# An antibody Fv against a DUF5659 domain from Leifsonia

A phenylalanine at the end of a strand, just before a proline-containing loop, is the landmark of this site on the DUF5659 domain-containing protein from Leifsonia sp. 71-9. The binder is an antibody Fv. All structures and binding outcomes described here come from computation, not experiment.

Target sequence: MTRQEALDIMQNEDLEQFAFFGLPYHPNRVLIYKRGAQWIVENTDERAAPGATRTFVSEEGALDLFVERLRLSAVE

Starting Fv: VH: EVQLVESGGGLVQPGGSLRLSCAASGFTLSDYYIHWVRQAPGKGLEWVAVIYPSWRVTAYADSVKGRFTISADTSKNTAYLQMNSLRAEDTAVYYCARAEDDGDILIVYWGQGTLVTVSS VL: DIQMTQSPSSLSASVGDRVTITCRASQDIYGQLAWYQQKPGKAPKLLIYSASSLQSGVPSRFSGSGSGTDFTLTISSLQPEDFATYYCQQYYDYISTFGQGTKVEIK

Structure prediction before any mutation:
């Protein structure tokens, strides 16, 4: 999905509270950021330790996973 | 080279308004957290606000909520701090600041500051 | 907002002394703590980030420690250029706060 689509979904579904855009690692969040030529999506635990790391060549692929993980966080 | 240049400071009466500008060069402002931090004469640092334009993030210190608005114009590579309902305690040097890396919230680069004086 | 309490507000020290400055957060900040140095008329300079990581170009006599709510900046052997004011900052979330500062003076 595009960045605009992701931002609209987050607003409409009240998902911003589960996200953190970039670094440093923030506890209990879904993170998305760019490092070099790659996009990274990660989850952090209550100690801000990163896990479930996935890398993407495209922002659009990263945003698909990012929104999916935000929705999972909202179900809990 | 990364540069941040603040402008728009000056003398204003209580209850007045002022808009500060933070002109960025050497980087694309919308890809970074941009902060405003102020320091009253002879006093400590006080964080004021942050914007991350690419992700529509804004946040404010309790002391300025409802009175100050942070914004950005990506076509001008410039951030703004609109200050309304100014009080004597808002008198300070206002810095804009940026992190070393895009998407990093940790402040590393500081502008030179611009002085705002709120006085009768 | 998370409150940051610095101690002491000021101190006097001699060149060569070991100096310790403390900072306490009103809640756990998960190590998201920075230390800054500021000299009169200048913008602050980052010394330490992530509680204990030394910023590039900062002398090794500066060190940071701590976790949870309690953090410490140590200068192992004070130099003439270290007389300045020091600030801690939490950056746990989008809303950040600074401690009130610690002025380190020569005497």
């Amino acid at each position: 999905m595009t960045r605009q689509e992701a931002l609209d979904i987050m607003q409409n579904e009240d998902l911003e509270q589960f996200a953190f855009f970039g670094l440093p690692y923030h506890p209990n969040r879904v993170l998305i950021y760019k490092r070099g030529a790659q996009w990274i999506v990660e989850n952090t635990d209550e100690r801000a330790a990163p896990g479930a790391t996935r890398t993407f060549v495209s922002e659009e692929g990263a945003l698909d996973l990012f929104v999916e993980r935000l929705r999972l966080s909202a179900v809990e | 080279e990364v540069q941040l240049v603040e402008s728009g400071g000056g003398l204003v009466q209580p209850g007045g308004s002022l808009r500060l500008s933070c002109a960025a060069s050497g980087f694309t402002l919308s890809d970074y957290y941009i902060h405003w931090v102020r320091q009253a004469p002879g006093k400590g640092l006080e964080w004021v606000a942050v914007i991350y334009p690419s992700w529509r993030v804004t946040a404010y210190a309790d002391s300025v909520k409802g009175r100050f608005t942070i914004s950005a114009d990506t076509s001008k590579n410039t951030a703004y701090l609109q200050m309304n309902s100014l009080r004597a305690e808002d008198t300070a040097v206002y810095y804009c600041a940026r992190a070393e890396d895009d998407g990093d919230i940790l402040i590393v680069y500081w502008g030179q500051g611009t002085l705002v004086t709120v006085s009768s | 907002d998370i409150q940051m309490t610095q101690s002491p507000s000021s101190l006097s020290a001699s060149v060569g002394d070991r100096v310790t400055i403390t900072c306490r957060a009103s809640q756990d900040i998960y190590g998201q703590l920075a230390w800054y140095q500021q000299k009169p008329g200048k913008a602050p300079k980052l010394l330490i980030y992530s509680a204990s990581s030394l910023q590039s170009g900062v002398p090794s006599r500066f060190s940071g420690s701590g976790s949870g709510t309690d953090f410490t900046l140590t200068i192992s052997s004070l130099q003439p250029e270290d007389f300045a004011t020091y600030y801690c900052q939490q950056y746990y979330d989008y809303i950040s706060t600074f401690g009130q500062g610690t002025k380190v003076e020569i005497k």

Numbering runs sequentially along each chain and follows no antibody scheme. Binder residues are labelled heavy-chain or light-chain, and unlabelled residues belong to the target.

In the starting model, heavy-chain CDR1 and CDR2 gather around that phenylalanine, Phe21, and CDR2 also reaches the helix bearing Arg3, Gln4, Leu7 and Asp8. Heavy-chain CDR3 pairs with the backbone of Leu23, while the light chain covers the loop from Pro24 to Pro27. Each mutant is built on, and compared with, the best design so far, called the working design.

## The Phe21 patch and its surroundings

Heavy-chain V57L lengthens a valine that packs against Phe21. The substitution is predicted to weaken binding, and the valine stays. The mutant yields no reliable pose, so any explanation is a guess, but leucine may fit poorly where several side chains already share one ring.

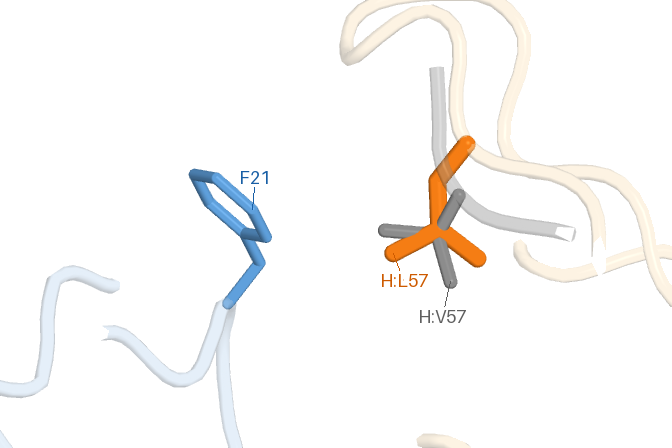
Heavy-chain V57L beside Phe21, with the old side chain in gray, the new one in orange and target residues in blue. The close-ups each come from a single predicted structure, whose polar contacts are dashed; only those that persist from model to model count as bonds in the text.

The next mutant pairs heavy-chain S54K with light-chain Y92R. The serine only grazes Arg3 and Leu7, whereas the tyrosine packs on His26 and Pro27 and hydrogen-bonds to His26 through its own backbone. The pair is predicted to be neutral and is not kept. The lysine packs on Arg3, bringing like charges together, and the new arginine hardly reaches His26. Light-chain Tyr94 gains a hydrogen bond to the Phe21 backbone, so gains and losses may cancel.

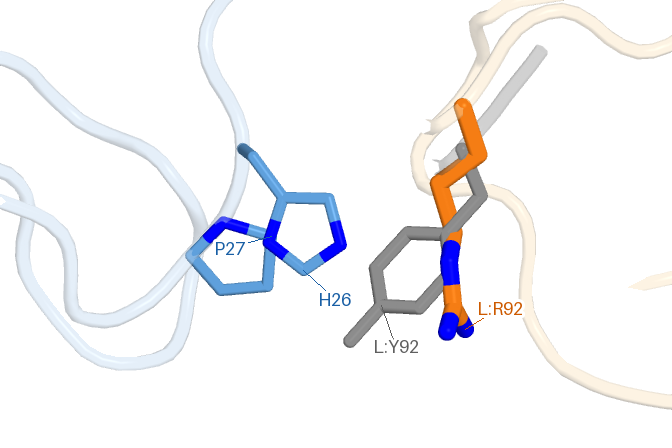
Light-chain Y92R with target His26 and Pro27.

Light-chain Y30R and Y92H replace the tyrosine lying on Pro27 and Arg47 and, again, the one on His26 and Pro27. The prediction is essentially level, leaving the working design unchanged. The arginine packs on Arg47 and Ala48 and hydrogen-bonds to the Arg47 backbone, while the histidine retains the backbone bond to His26. Neither packs on Pro27, which suggests that this edge accepts more than one arrangement.

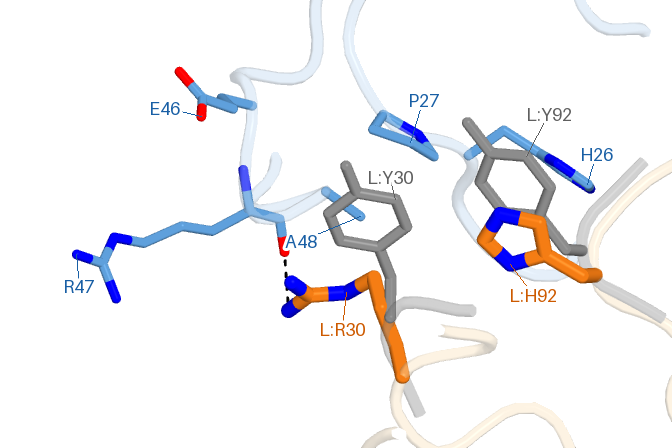
Light-chain Y30R and Y92H among target His26, Pro27, Glu46, Arg47 and Ala48.

Light-chain Y30W enlarges the ring against Pro27 and Arg47, and light-chain Y94V removes the one that packs on Phe20. This mutant comes out behind in the prediction and is dropped. It has no dependable pose, and either the tryptophan's bulk or the valine's short reach could be responsible.

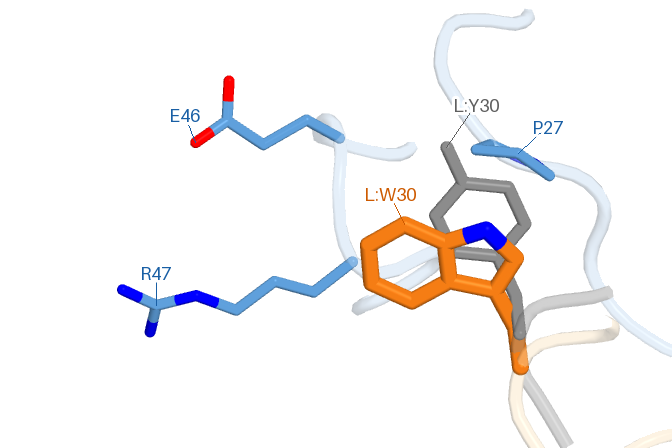
Light-chain Y30W near target Pro27, Glu46 and Arg47.

Heavy-chain R56Y replaces an arginine that hydrogen-bonds to Gln4, packs on Leu7 and forms a salt bridge with Asp8. With it comes light-chain Y94G, which removes the side chain on Phe20. The combination is computed to be unfavorable, so the starting sequence remains the working design. Again the pose is too uncertain to read. Tyrosine cannot supply the positive charge and glycine offers little to pack with, but their effects cannot be separated.

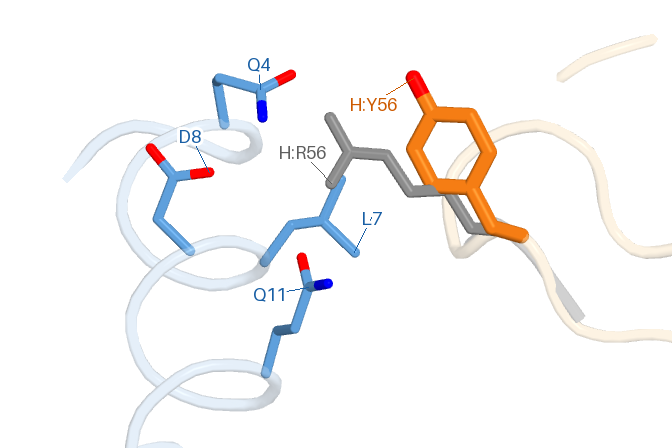
Heavy-chain R56Y facing target Gln4, Leu7, Asp8 and Gln11.

## The loop at Leu23 and Pro24

Heavy-chain I105L alters an isoleucine that packs on Pro24 and pairs backbone to backbone with Leu23. Its companion, light-chain I29V, trims a residue with no steady target contact. Predicted binding hardly moves, and neither is adopted. The leucine keeps the old contacts and adds Phe20. Elsewhere, hydrogen bonds appear from heavy-chain Ser54 to Arg3 and from light-chain Tyr94 to the Phe21 backbone, but the Asp8 salt bridge and the packing of light-chain Asp93 on His26 are lost. It looks like an even trade.

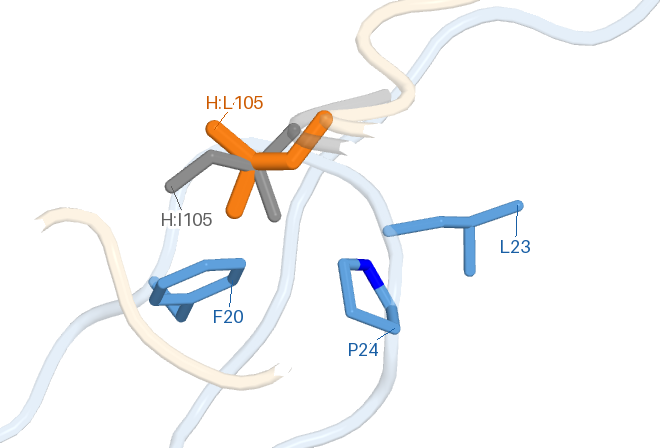
Heavy-chain I105L with target Phe20, Leu23 and Pro24.

Heavy-chain G103E adds a side chain to a glycine that also pairs with the Leu23 backbone, and heavy-chain I107P changes a residue that makes no lasting contact. Together they are predicted to be beneficial, and both enter the working design. The contacts do not explain the gain: the glutamate keeps the same backbone bond, and the proline stays off the target. Losing a flexible glycine and adding a proline might steady the loop, and nearby Lys34 might suit a negative charge, but neither substitution is tested alone.

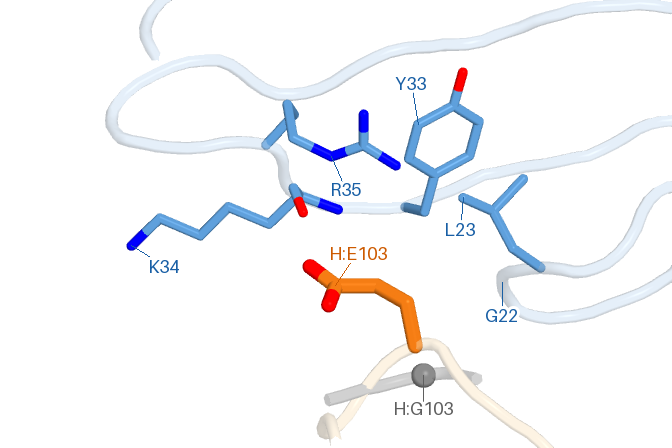
Heavy-chain G103E near target Gly22, Leu23, Tyr33, Lys34 and Arg35.

Light-chain Y91H acts on a tyrosine that packs on Pro24 and, in the current model, bonds through its backbone to His26. It is predicted to strengthen binding and is carried forward. The histidine preserves those contacts, while light-chain Asp93 loses its salt bridge to Arg29. The smaller ring may sit more comfortably against Pro24, though nothing in the contacts demonstrates that.

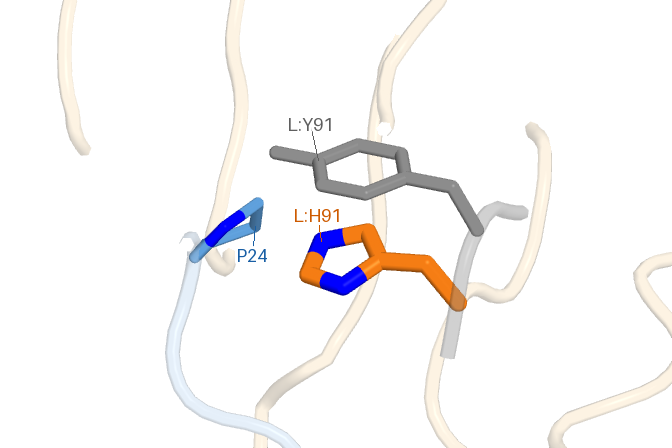
Light-chain Y91H against target Pro24.

## The aromatic pair, Phe20 and Phe21

Heavy-chain Y33S shortens a tyrosine that now both packs on Phe21 and hydrogen-bonds to its backbone. The substitution is predicted to be strongly deleterious and is rejected. No credible pose emerges. Serine keeps a hydroxyl, but presumably holds it too far away, and it has no ring to lay against the phenylalanine.

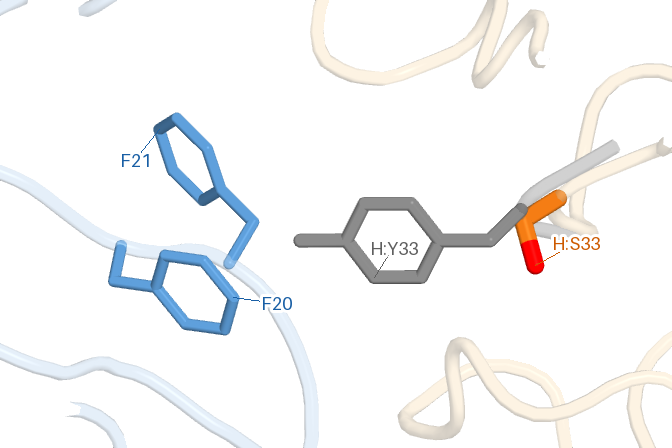
Heavy-chain Y33S beside target Phe20 and Phe21.

Light-chain Y94L, made on its own, exchanges the tyrosine on Phe20 for an aliphatic side chain. It is computed to be unfavorable, so the tyrosine is retained. The leucine makes a backbone hydrogen bond to His26 but does not pack on Phe20. Hydrophobicity alone seems insufficient here, and a need for the ring would also fit the earlier mutants carrying valine or glycine at this position.

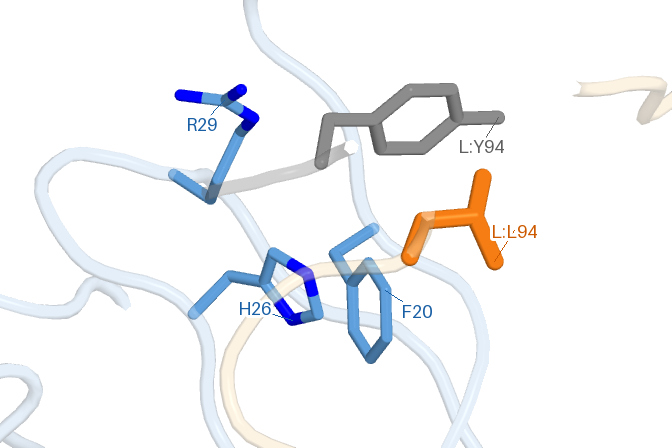
Light-chain Y94L with target Phe20, His26 and Arg29.

Heavy-chain Y52A cuts back another tyrosine that packs on Phe21. The mutant falls behind in the prediction and is set aside. The alanine has no steady contact, and packing is also lost between heavy-chain Ile105 and Pro24 and between light-chain Tyr30 and Arg47. Light-chain Gln32 picks up Pro27 and the Tyr25 backbone, and the Arg29 salt bridge returns, but these apparently cannot make up for the gap beside Phe21.

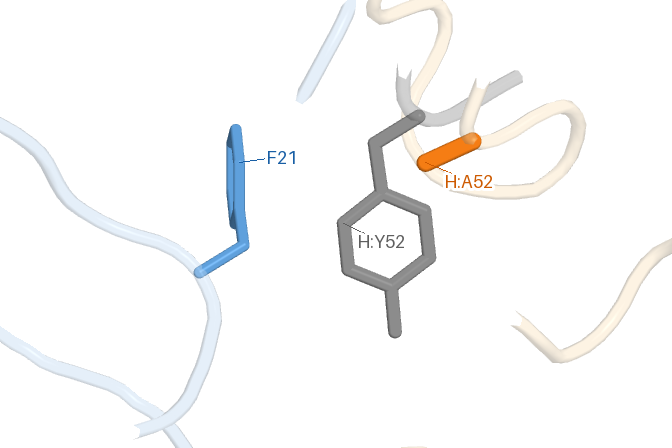
Heavy-chain Y52A next to target Phe21.

## Heavy-chain CDR3 along the Leu23 backbone

Heavy-chain D104P replaces an aspartate that only brushes Leu23 and sits between the residues bonded to its backbone. Predicted binding weakens sharply, and the working design stands. The proline does pack on Leu23, but heavy-chain Glu103 and Ile105 both lose their backbone hydrogen bonds to it. Proline restricts main-chain angles, and here it probably pulls its neighbors out of register.

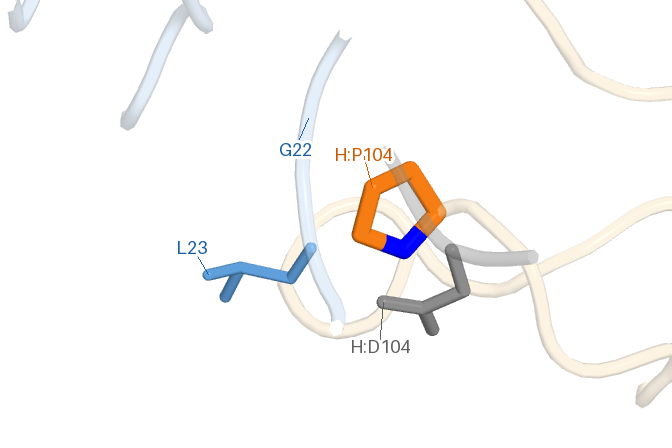
Heavy-chain D104P beside target Gly22 and Leu23.

Heavy-chain D104Y revisits that aspartate, along with light-chain D93T at a residue now only lightly touching His26. This pair is computed to be unfavorable and is discarded. The tyrosine packs on Leu23, the threonine stays marginal, and heavy-chain Glu103 gains packing on Lys34. Those contacts give no clear reason for the decline. A bulky ring may strain the loop, or the loss of either negative charge may matter.

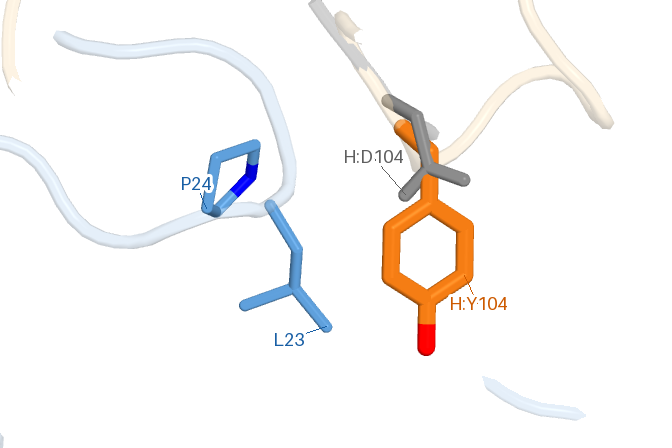
Heavy-chain D104Y with target Leu23 and Pro24.

Heavy-chain D104S puts a small polar residue in the aspartate's place. Heavy-chain I105F accompanies it, replacing an isoleucine that now packs on Phe20 and Pro24 while pairing with Leu23. The mutant comes out ahead in the prediction and becomes the working design. The serine still just grazes Leu23. The phenylalanine keeps the backbone bond and packs on Phe20 and His26, giving up Pro24, and heavy-chain Glu103 again reaches Lys34. A ring set against the target's rings is a plausible source of the gain, although the serine may contribute.

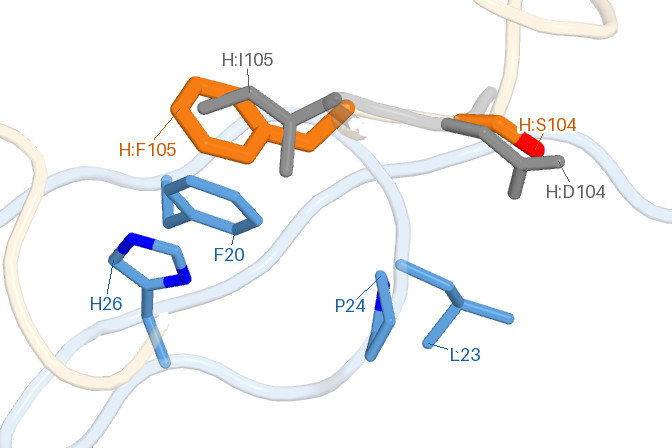
Heavy-chain I105F and D104S with target Phe20, Leu23, Pro24 and His26.

Heavy-chain F105L takes that ring off Phe20 and His26, while light-chain S50V changes a serine at the fringe of Pro24. The pair is predicted to weaken binding and is not retained. The leucine holds the Leu23 backbone bond but loses the packing, and the valine makes no steady contact. Heavy-chain Glu103 leaves Lys34, while light-chain Tyr94 bonds to the Phe21 backbone. This supports a preference for an aromatic at heavy-chain position 105, without excluding a cost from the valine.

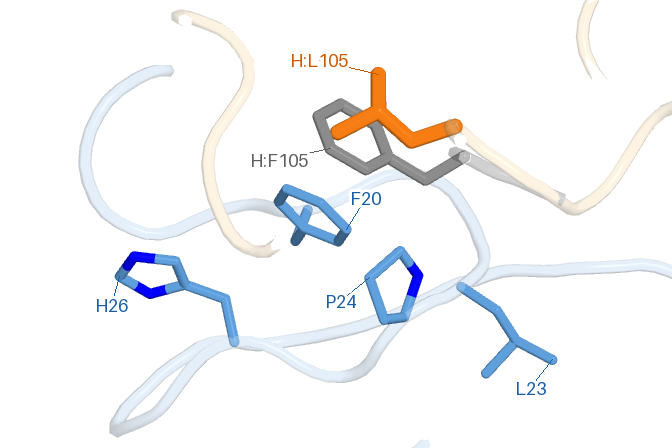
Heavy-chain F105L with target Phe20, Leu23, Pro24 and His26.

## The assembled interface

The best design overall carries heavy-chain G103E, D104S, I105F and I107P, plus light-chain Y91H. It comes out far ahead of the start in the prediction, with moderate confidence in the modelled interface.

Final Fv: VH: EVQLVESGGGLVQPGGSLRLSCAASGFTLSDYYIHWVRQAPGKGLEWVAVIYPSWRVTAYADSVKGRFTISADTSKNTAYLQMNSLRAEDTAVYYCARAEDDESFLPVYWGQGTLVTVSS VL: DIQMTQSPSSLSASVGDRVTITCRASQDIYGQLAWYQQKPGKAPKLLIYSASSLQSGVPSRFSGSGSGTDFTLTISSLQPEDFATYYCQQHYDYISTFGQGTKVEIK

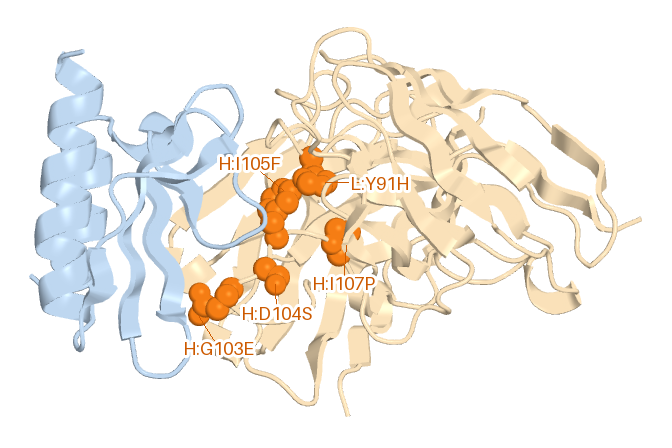
The final complex, with the target in pale blue, the binder in pale orange and side chains that differ from the start as orange spheres.

## What the target wants

The predictions favor a close aromatic enclosure around Phe21, with tyrosines at heavy-chain positions 33 and 52 and a compact valine at 57. Heavy-chain Trp55, never varied, extends this patch to Ile32, Trp39 and Leu63. Heavy-chain Arg56 complements Asp8, though its own contribution is not isolated. Phe20 appears best served by rings, namely light-chain Tyr94 and probably heavy-chain Phe105, and against Pro24 histidine is favored over tyrosine at light-chain position 91.

The predictions also favor keeping heavy-chain residues 103 and 105 paired with the Leu23 backbone. The best design does so with glutamate at 103 near Lys34, a small serine at 104 and proline further along at 107. Light-chain positions 30 and 92 seem more permissive, accepting some polar replacements. The changes to avoid, as modelled, are stripping the rings around Phe20 and Phe21, lengthening heavy-chain Val57 to leucine, and placing proline, or possibly a bulky ring, at heavy-chain position 104.